# Substitutions at a nanobody's interface with Aec77

The starting design was a 121-residue nanobody modelled against a patch of helices and loops on its target, Aec77.

Target sequence: MKLSLMLEANRINVQALNMGRIVVDVDGVNLTELINKVAENGYSLRVVEESDQQSTCTLPPFATLAGIRCSTAHITEKDNAWLYSLSHQTSDFGESEWIHFTGSGYLLRTDAWSYPVLRLKRLGLSKTFRRLVITLTRRYGVSLIHLDASAECLPGLPTFNW

Starting nanobody: QVQLVESGGGMVQPGGSLRLSCAASGFTSDDYWASWVRRAPGKGPEWVSVIDLEGGGTSYADSVEGRFTISRDNAKNTLYLQMNSLKPEDTALYYCAREELDDYDELITYWGQGTQVTVSS

Folding the sequences together gives this model.
Amino acid sequence: MKLSLMLEANRINVQALNMGRIVVDVDGVNLTELINKVAENGYSLRVVEESDQQSTCTLPPFATLAGIRCSTAHITEKDNAWLYSLSHQTSDFGESEWIHFTGSGYLLRTDAWSYPVLRLKRLGLSKTFRRLVITLTRRYGVSLIHLDASAECLPGLPTFNW
Amino acid sequence: QVQLVESGGGMVQPGGSLRLSCAASGFTSDDYWASWVRRAPGKGPEWVSVIDLEGGGTSYADSVEGRFTISRDNAKNTLYLQMNSLKPEDTALYYCAREELDDYDELITYWGQGTQVTVSS
């Protein structure tokens, strides 16, 4: 696999080159965006400070997942009934492996599929629900959606009475 | 080819009412989210209200809840915002927006040009 990166910075100083590892000092660069782009391609980049070299275990890329919690008021009663059914499927590769019933709602692991919203379409979930899912994942950059009856409603999203 | 045209703005005294309209033309889908968004002088955009046409769900910003009502006339393909008990802080350029989801998971957002609402003595 080949990864090509272009870095533009005010100053770059290479500190070390060994063991498949490059340590550089850079200034005037947005490292957060760079780290995210490198991690998206299956490589790791981390900022190394003197104290970090000795003391902390760095998590692998993608070991953390971003999630959002919001009210089941954002889904229709019909979609709730369908989600309940899907979350209780017993087949080995059924939808319960990524749509989990939590007792008071559902937890969706949208990173289980490359195209989770197209899968929801094939499963018969409404456009209302699919718009909710893609809005949450793209607007807030999350992969876990926790719908919960006790959670607050989010601004800017339709609510339904049921 | 597609078009959203807002109308119904104007000048009104505090406590007054206006009804904004957003006429849609050229669209082939009737299944979308429709929103009102406003921009006051010197401020960024503020979401006002949303309606989901498939499920009928609505939501309002805290600042307008109880005073504004979003609605739709399907026969005329027109979105409305009924604004009651208007305050000077409601003065803004009001836009309608339409969000559609295509078959490939892409959100497409369309905007109108806006209609001015001015609330002053």

Numbering runs sequentially along each chain and follows no antibody scheme. All structures and binding outcomes here were computed, and none was measured.

In the binder's first recognition loop, CDR1, W33 lay between target helix residues R131, L132 and T135 and target loop residues L157 and P158. Framework W47 and CDR2 residues V50, T58 and S59 lined that target loop from P155 to T159. The binder's D31, D52 and E54 formed salt bridges with target R131, while CDR3 reached target V117, I134 and R138. This design was the first incumbent, the best so far against which a mutant was judged.

## D52M+Y104W

Benchmarked against the incumbent, D52M+Y104W ranked lower for predicted binding. In CDR2, D52 had hydrogen-bonded to target T128 and paired with target R131, whereas Y104 in CDR3 had no stable contact. The mutant could not be placed reliably. Methionine cannot replace a carboxylate's polar interactions, which makes D52M the likelier cause.

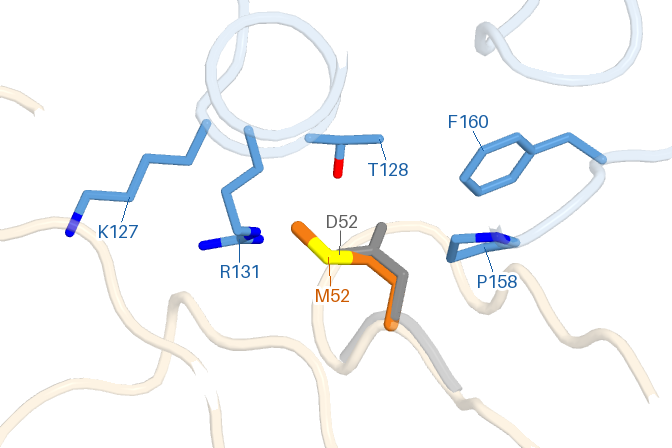
D52M overlaid on the earlier pose near target T128, R131, P158 and F160, with the old side chain gray, the new one orange and target residues blue. Each close-up shows one of several predicted models, with close polar atoms joined by dashes; the description keeps to bonds found in a majority of the models.

## G57R+D105N

With G57R+D105N, the nanobody was predicted to bind far less avidly. G57 in CDR2 had grazed target P158, T159 and F160, and D105 in CDR3 had rested on target V117. No dependable pose emerged. Arginine may have crowded the target loop, although the lost charge at binder position 105 could also have mattered.

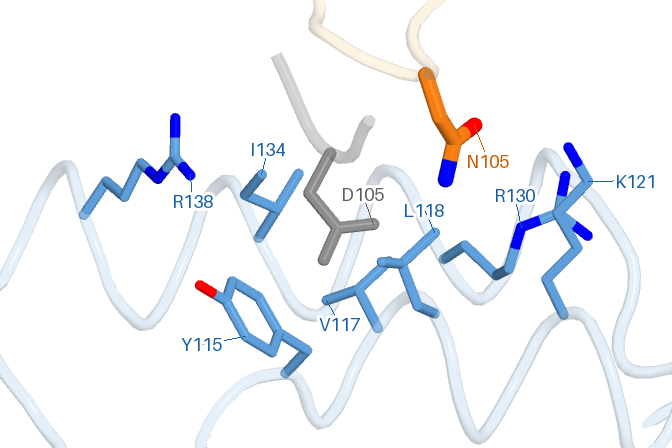
D105N overlaid on the earlier pose near target V117, K121 and R130.

## W33E+G55M

W33E+G55M was flagged as probably much looser than the incumbent. The binder's W33 had spanned the target's helix and loop, while G55 in CDR2 had only brushed target T128 and F160. The mutant's placement was uncertain, but trading a broad aromatic ring for a charge beside target L132, L157 and P158 would plausibly be costly.

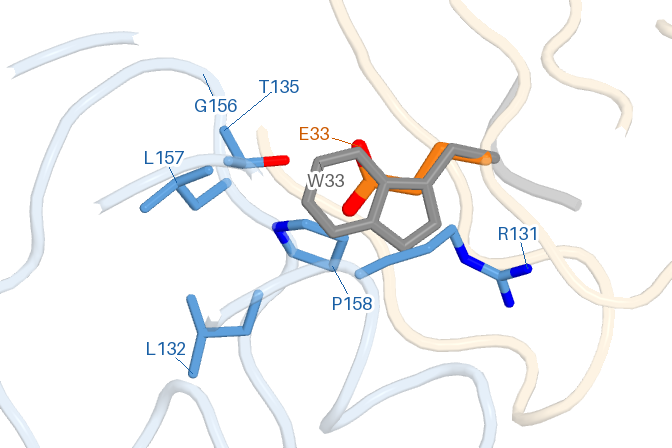
W33E overlaid on the earlier pose among target R131, L132, L157 and P158.

## E54D+G57R

Once E54D+G57R was made, the predicted grip became far looser. E54 in CDR2 had hydrogen-bonded to the backbone of target K127 and T128, besides pairing with R131. The shorter aspartate might not reach these partners, though there was no trustworthy pose to check. G57R had now appeared in two large losses, which cast suspicion on it.

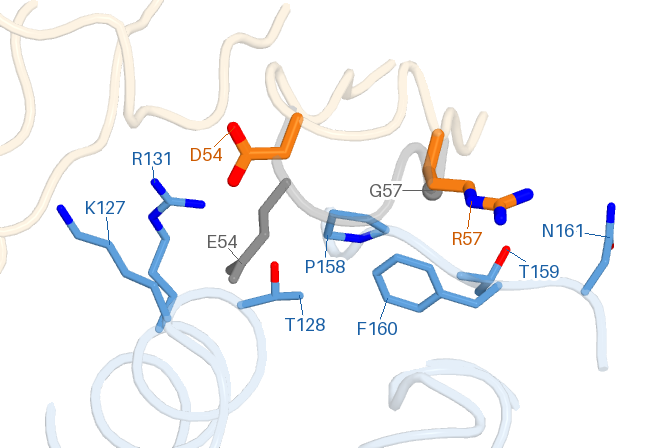
E54D and G57R with target K127, T128, R131 and P158 to N161.

## V50I+L107F

V50I+L107F seemed to leave predicted affinity about intact, and the starting design remained the incumbent. The binder's I50 kept valine's contacts with target L157 and P158 and added G156. In CDR3, F107 extended leucine's packing from target I134 to R131 and T135. Elsewhere, binder D31 gained a salt bridge to target K127, but D52 lost its bridge to target R131 and E54 its hydrogen bonds to target T128. Gains and losses may have cancelled.

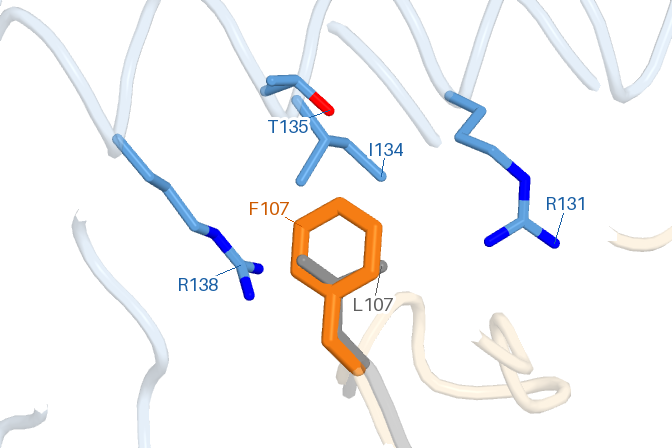
L107F near target R131, I134, T135 and R138, with the old binder overlaid on the new pose.

## G57V+L107V

Against the incumbent, G57V+L107V ranked far lower for predicted binding. The mutant had no reliable pose. Shortening binder L107 may have weakened its packing on target I134. Valine at binder position 57 also added a branched side chain beside target P158 to F160, where glycine's small size or backbone freedom may have been needed.

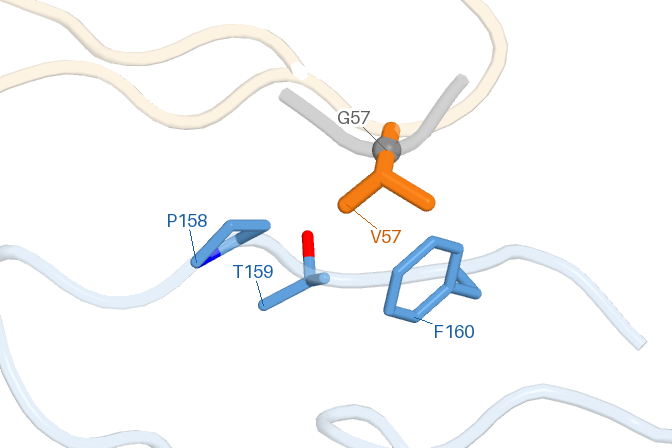
G57V overlaid on the earlier pose beside target P158, T159 and F160.

## G55H+I108T

With G55H+I108T, the nanobody was expected to bind more avidly, and this mutant became the incumbent. Where binder G55 had hardly met the target, histidine packed against target T76 and F160. Binder D31 also gained a salt bridge to target K127. CDR3 position 108 made no lasting contact before or after. A ring settling against phenylalanine is the more evident explanation, but the substitutions were not tested separately.

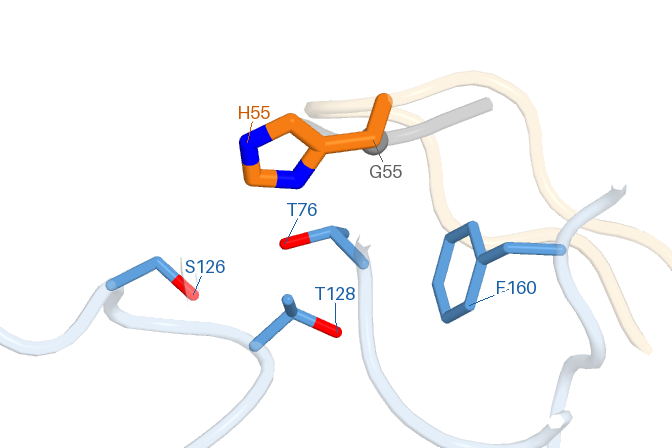
G55H with target T76, S126, T128 and F160.

## L101W+D105V

L101W+D105V came out as probably looser in the predictions. In the new incumbent's CDR3, L101 had touched target K127 and I134, and D105 had formed a salt bridge with target R130. Tryptophan spread across target V117, R130, R131 and I134, while valine made only a backbone hydrogen bond to target R138. The wider packing, and a new bridge from binder D103 to target K121, may not have repaid the polar contacts lost.

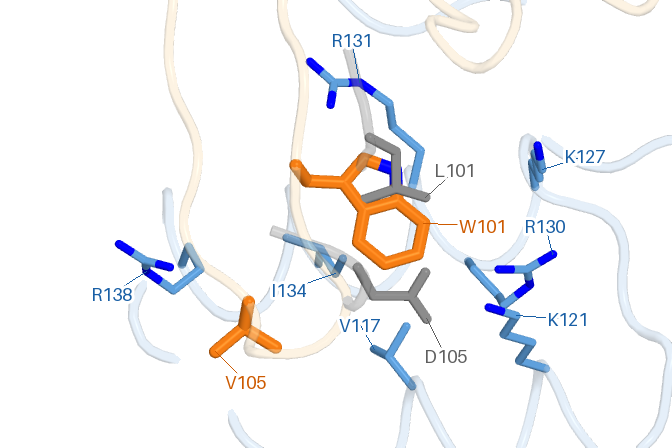
L101W and D105V with target V117, R130, R131, I134 and R138.

## Y32L+E106Y

Once Y32L+E106Y was made, the modelled grip tightened, and both substitutions were carried forward. Y32 in CDR1 had skimmed target R131, and E106 in CDR3 had paired with target R138. Neither replacement made a persistent contact in this model, so the contacts did not explain the gain. They did suggest that the R138 salt bridge was dispensable.

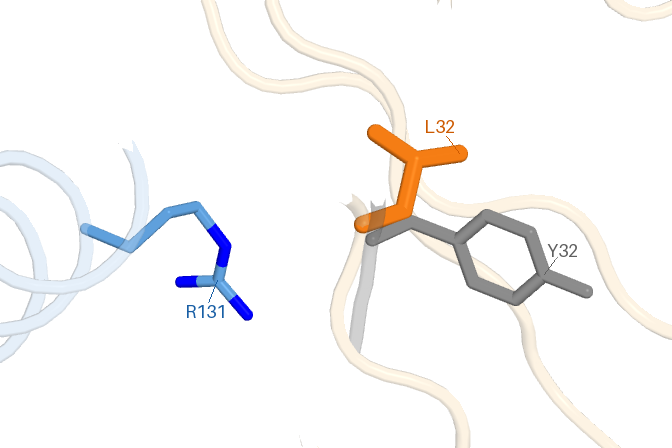
Y32L beside target R131.

## L53W

L53W seemed to enhance predicted affinity and joined the incumbent. Neither leucine nor tryptophan at this CDR2 position held a steady contact with the target. The gain belonged to this substitution alone, but its cause was unclear. The larger ring might have helped to shape the binder's own loop.

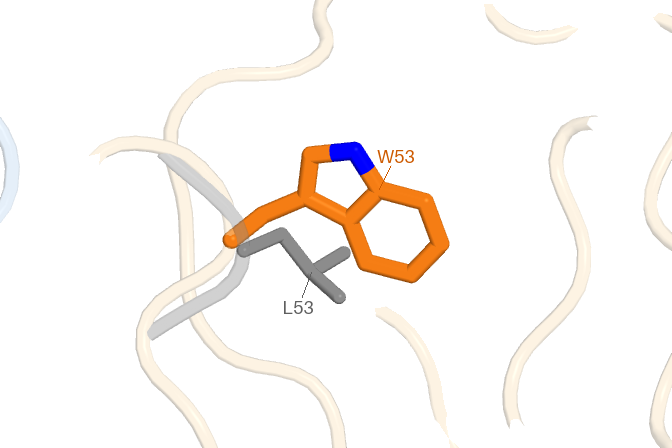
L53W, with no target residue near enough to be drawn.

## D105E

Compared with the incumbent, D105E ranked lower for computed binding. Binder D105 now bridged target K121 and R130. Glutamate kept both bridges and added contacts, including one with target L118. Across the interface, however, binder W33 lost its hold on target T128 and L132, and binder W47 lost target P155. The extra methylene may have nudged the nanobody away from more valuable contacts.

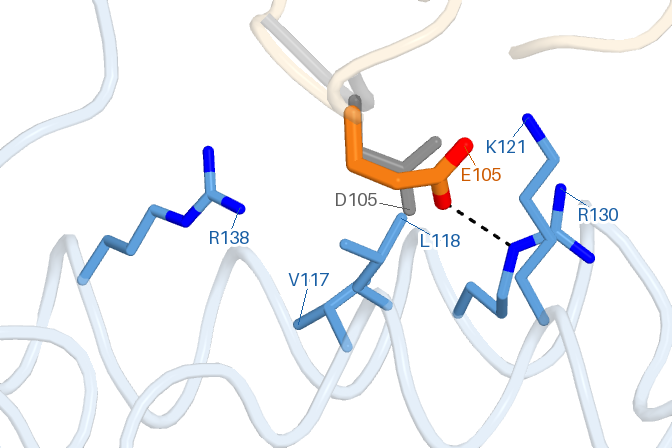
D105E near target V117, L118, K121 and R130, with the old binder overlaid on the new pose.

## H55I+G57Y

With H55I+G57Y, predicted binding was far less avid. This mutant removed the binder histidine that had lain against target T76 and F160 and put a bulky ring at position 57, beside the target loop. No credible pose was found, and either change could have contributed.

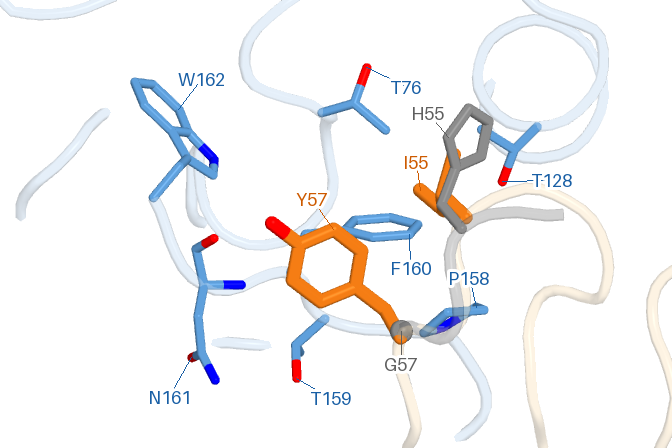
H55I and G57Y overlaid on the earlier pose near target T76, T128 and P158 to W162.

## D31Q+H55L

D31Q+H55L was flagged as probably far looser in the modelling. Binder D31 had packed against target K127, but glutamine made no regular contact, and the binder's D30 took up that packing. Leucine at binder position 55 kept target F160 while exchanging T76 for T128. Losing an acid near a lysine, or histidine's reach to T76, could account for the drop.

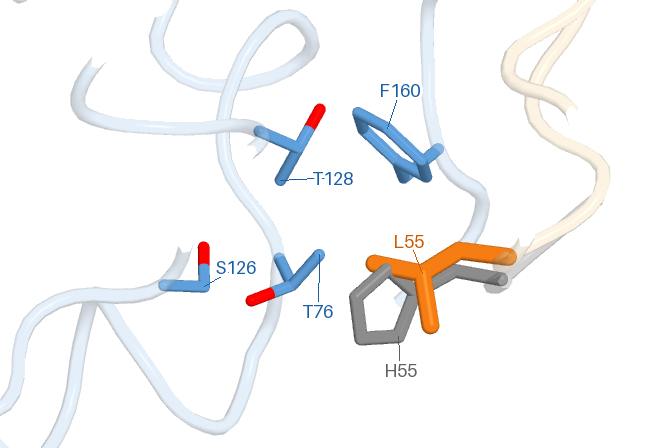
H55L with target T76, S126, T128 and F160.

## S59D+D103W

Once S59D+D103W was made, the expected grip was much weaker. Binder S59 had hydrogen-bonded to the backbone of target L157, whereas aspartate bonded to that of G156. In CDR3, W103 kept a backbone hydrogen bond to target K121 and added packing there. Binder W33, W47 and E99 lost contacts with target T128, P155 and R131 respectively, suggesting that the new charge or the new bulk had disturbed the wider fit.

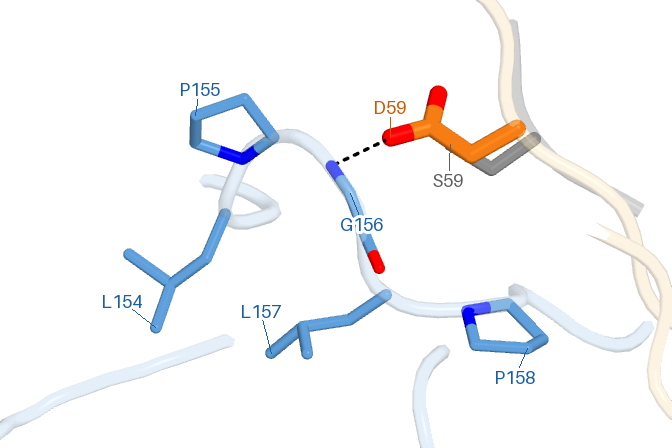
S59D beside target L154 to P158.

## H55M+G57Y

H55M+G57Y appeared to diminish predicted affinity greatly. Flexible methionine replaced the binder ring that had met target T76 and F160, and again no convincing pose resulted. Arginine, valine and tyrosine at binder position 57 had all accompanied large losses. That pattern pointed to a need for glycine, although it was never replaced alone.

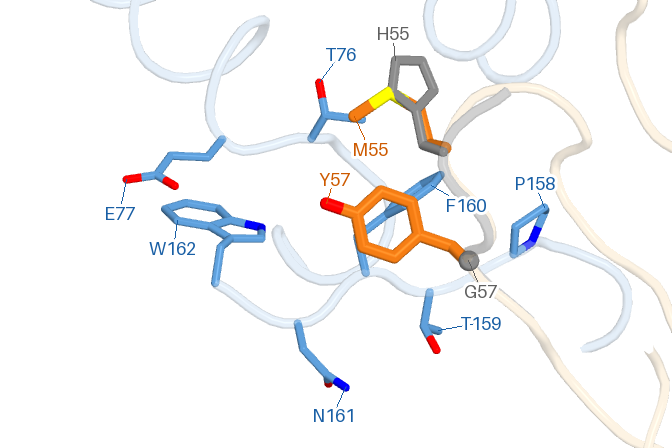
H55M and G57Y overlaid on the earlier pose near target T76, E77 and P158 to W162.

## W33S+V50L

Benchmarked against the incumbent, W33S+V50L ranked far lower for predicted binding. Binder W33 had hydrogen-bonded to target T128 and packed against R131, L132, L157 and P158, of which serine retained only R131. Binder L50 kept target P158 but lost L157. Together the changes probably stripped much of the interface's hydrophobic centre.

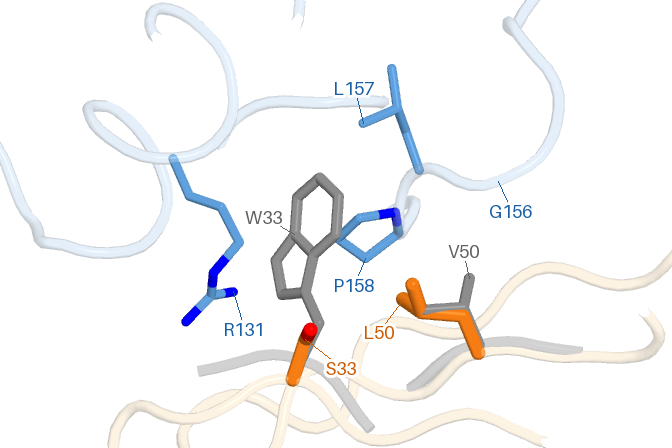
W33S and V50L near target R131, L157 and P158, with the old binder overlaid on the new pose.

## V50S+E99T

With V50S+E99T, the nanobody was predicted to bind much less avidly. Binder V50 had covered target L157 and P158, and E99 in CDR3 had supplied the incumbent's salt bridge to target R131. The mutant could not be positioned with confidence, but serine offers little nonpolar surface and threonine has no charge, so both interactions were probably weakened.

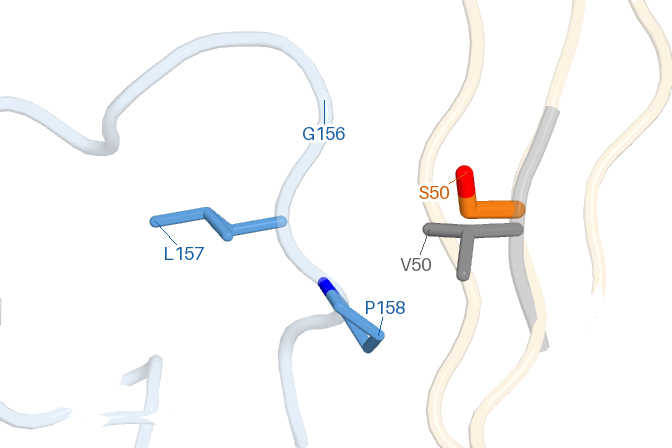
V50S beside target G156, L157 and P158.

## L32R

L32R was flagged as probably far looser in predicted binding. Although binder L32 had lacked stable contacts when introduced, in the incumbent it packed against target K127 and R131. Arginine only grazed R131, and contacts gained elsewhere did not rescue it. Repulsion from those two positive target side chains is a reasonable inference.

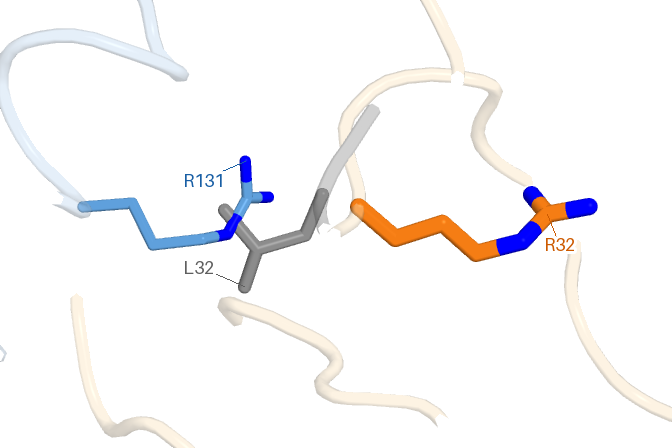
L32R beside target R131, with the old binder overlaid on the new pose.

## Y32L+L53W+G55H+E106Y+I108T

The best design overall was the incumbent established by L53W, which also carried G55H+I108T and Y32L+E106Y. It ranked far above the starting design for predicted binding, and its interface was modelled with confidence.

Final nanobody: QVQLVESGGGMVQPGGSLRLSCAASGFTSDDLWASWVRRAPGKGPEWVSVIDWEHGGTSYADSVEGRFTISRDNAKNTLYLQMNSLKPEDTALYYCAREELDDYDYLTTYWGQGTQVTVSS

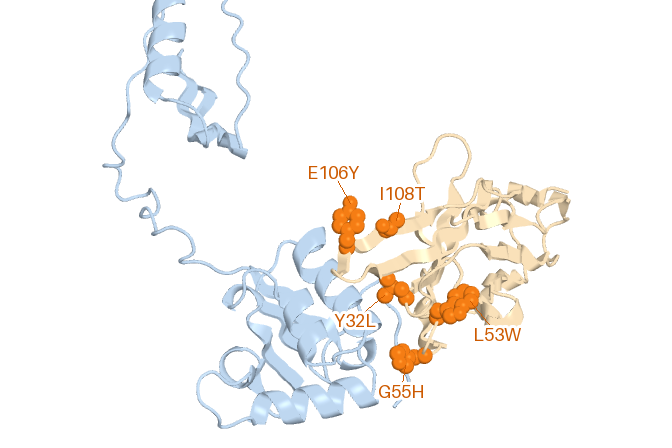
The whole final complex, with the target pale blue, the binder pale orange and side chains that differ from the start as orange spheres.

## What Aec77 wants from a binder

The predictions favored a hydrophobic centre over target P155 to P158, built from binder W33, W47 and a valine or isoleucine at position 50. Beside it, binder T58 and S59 hydrogen-bonded to the target loop, and D52 to target T128. Histidine at binder position 55 suited target T76 and F160, while position 57 appeared to need glycine. Tryptophan at 53 helped without any steady contact.

Against the target's basic residues K121, K127, R130 and R131, the predictions favored acids at binder positions 31, 99 and 105, with aspartate preferred to glutamate at 105. Leucine suited binder position 32, and position 106 did not need to stay acidic.

They disfavored arginine at binder position 32, any side chain tried at 57, small or charged replacements in the hydrophobic centre, and added bulk that loosened the contacts of W33 and W47. The preferences at 32, 53 and 105 rested on single substitutions, while the others came from paired changes or modelled contacts and were less certain.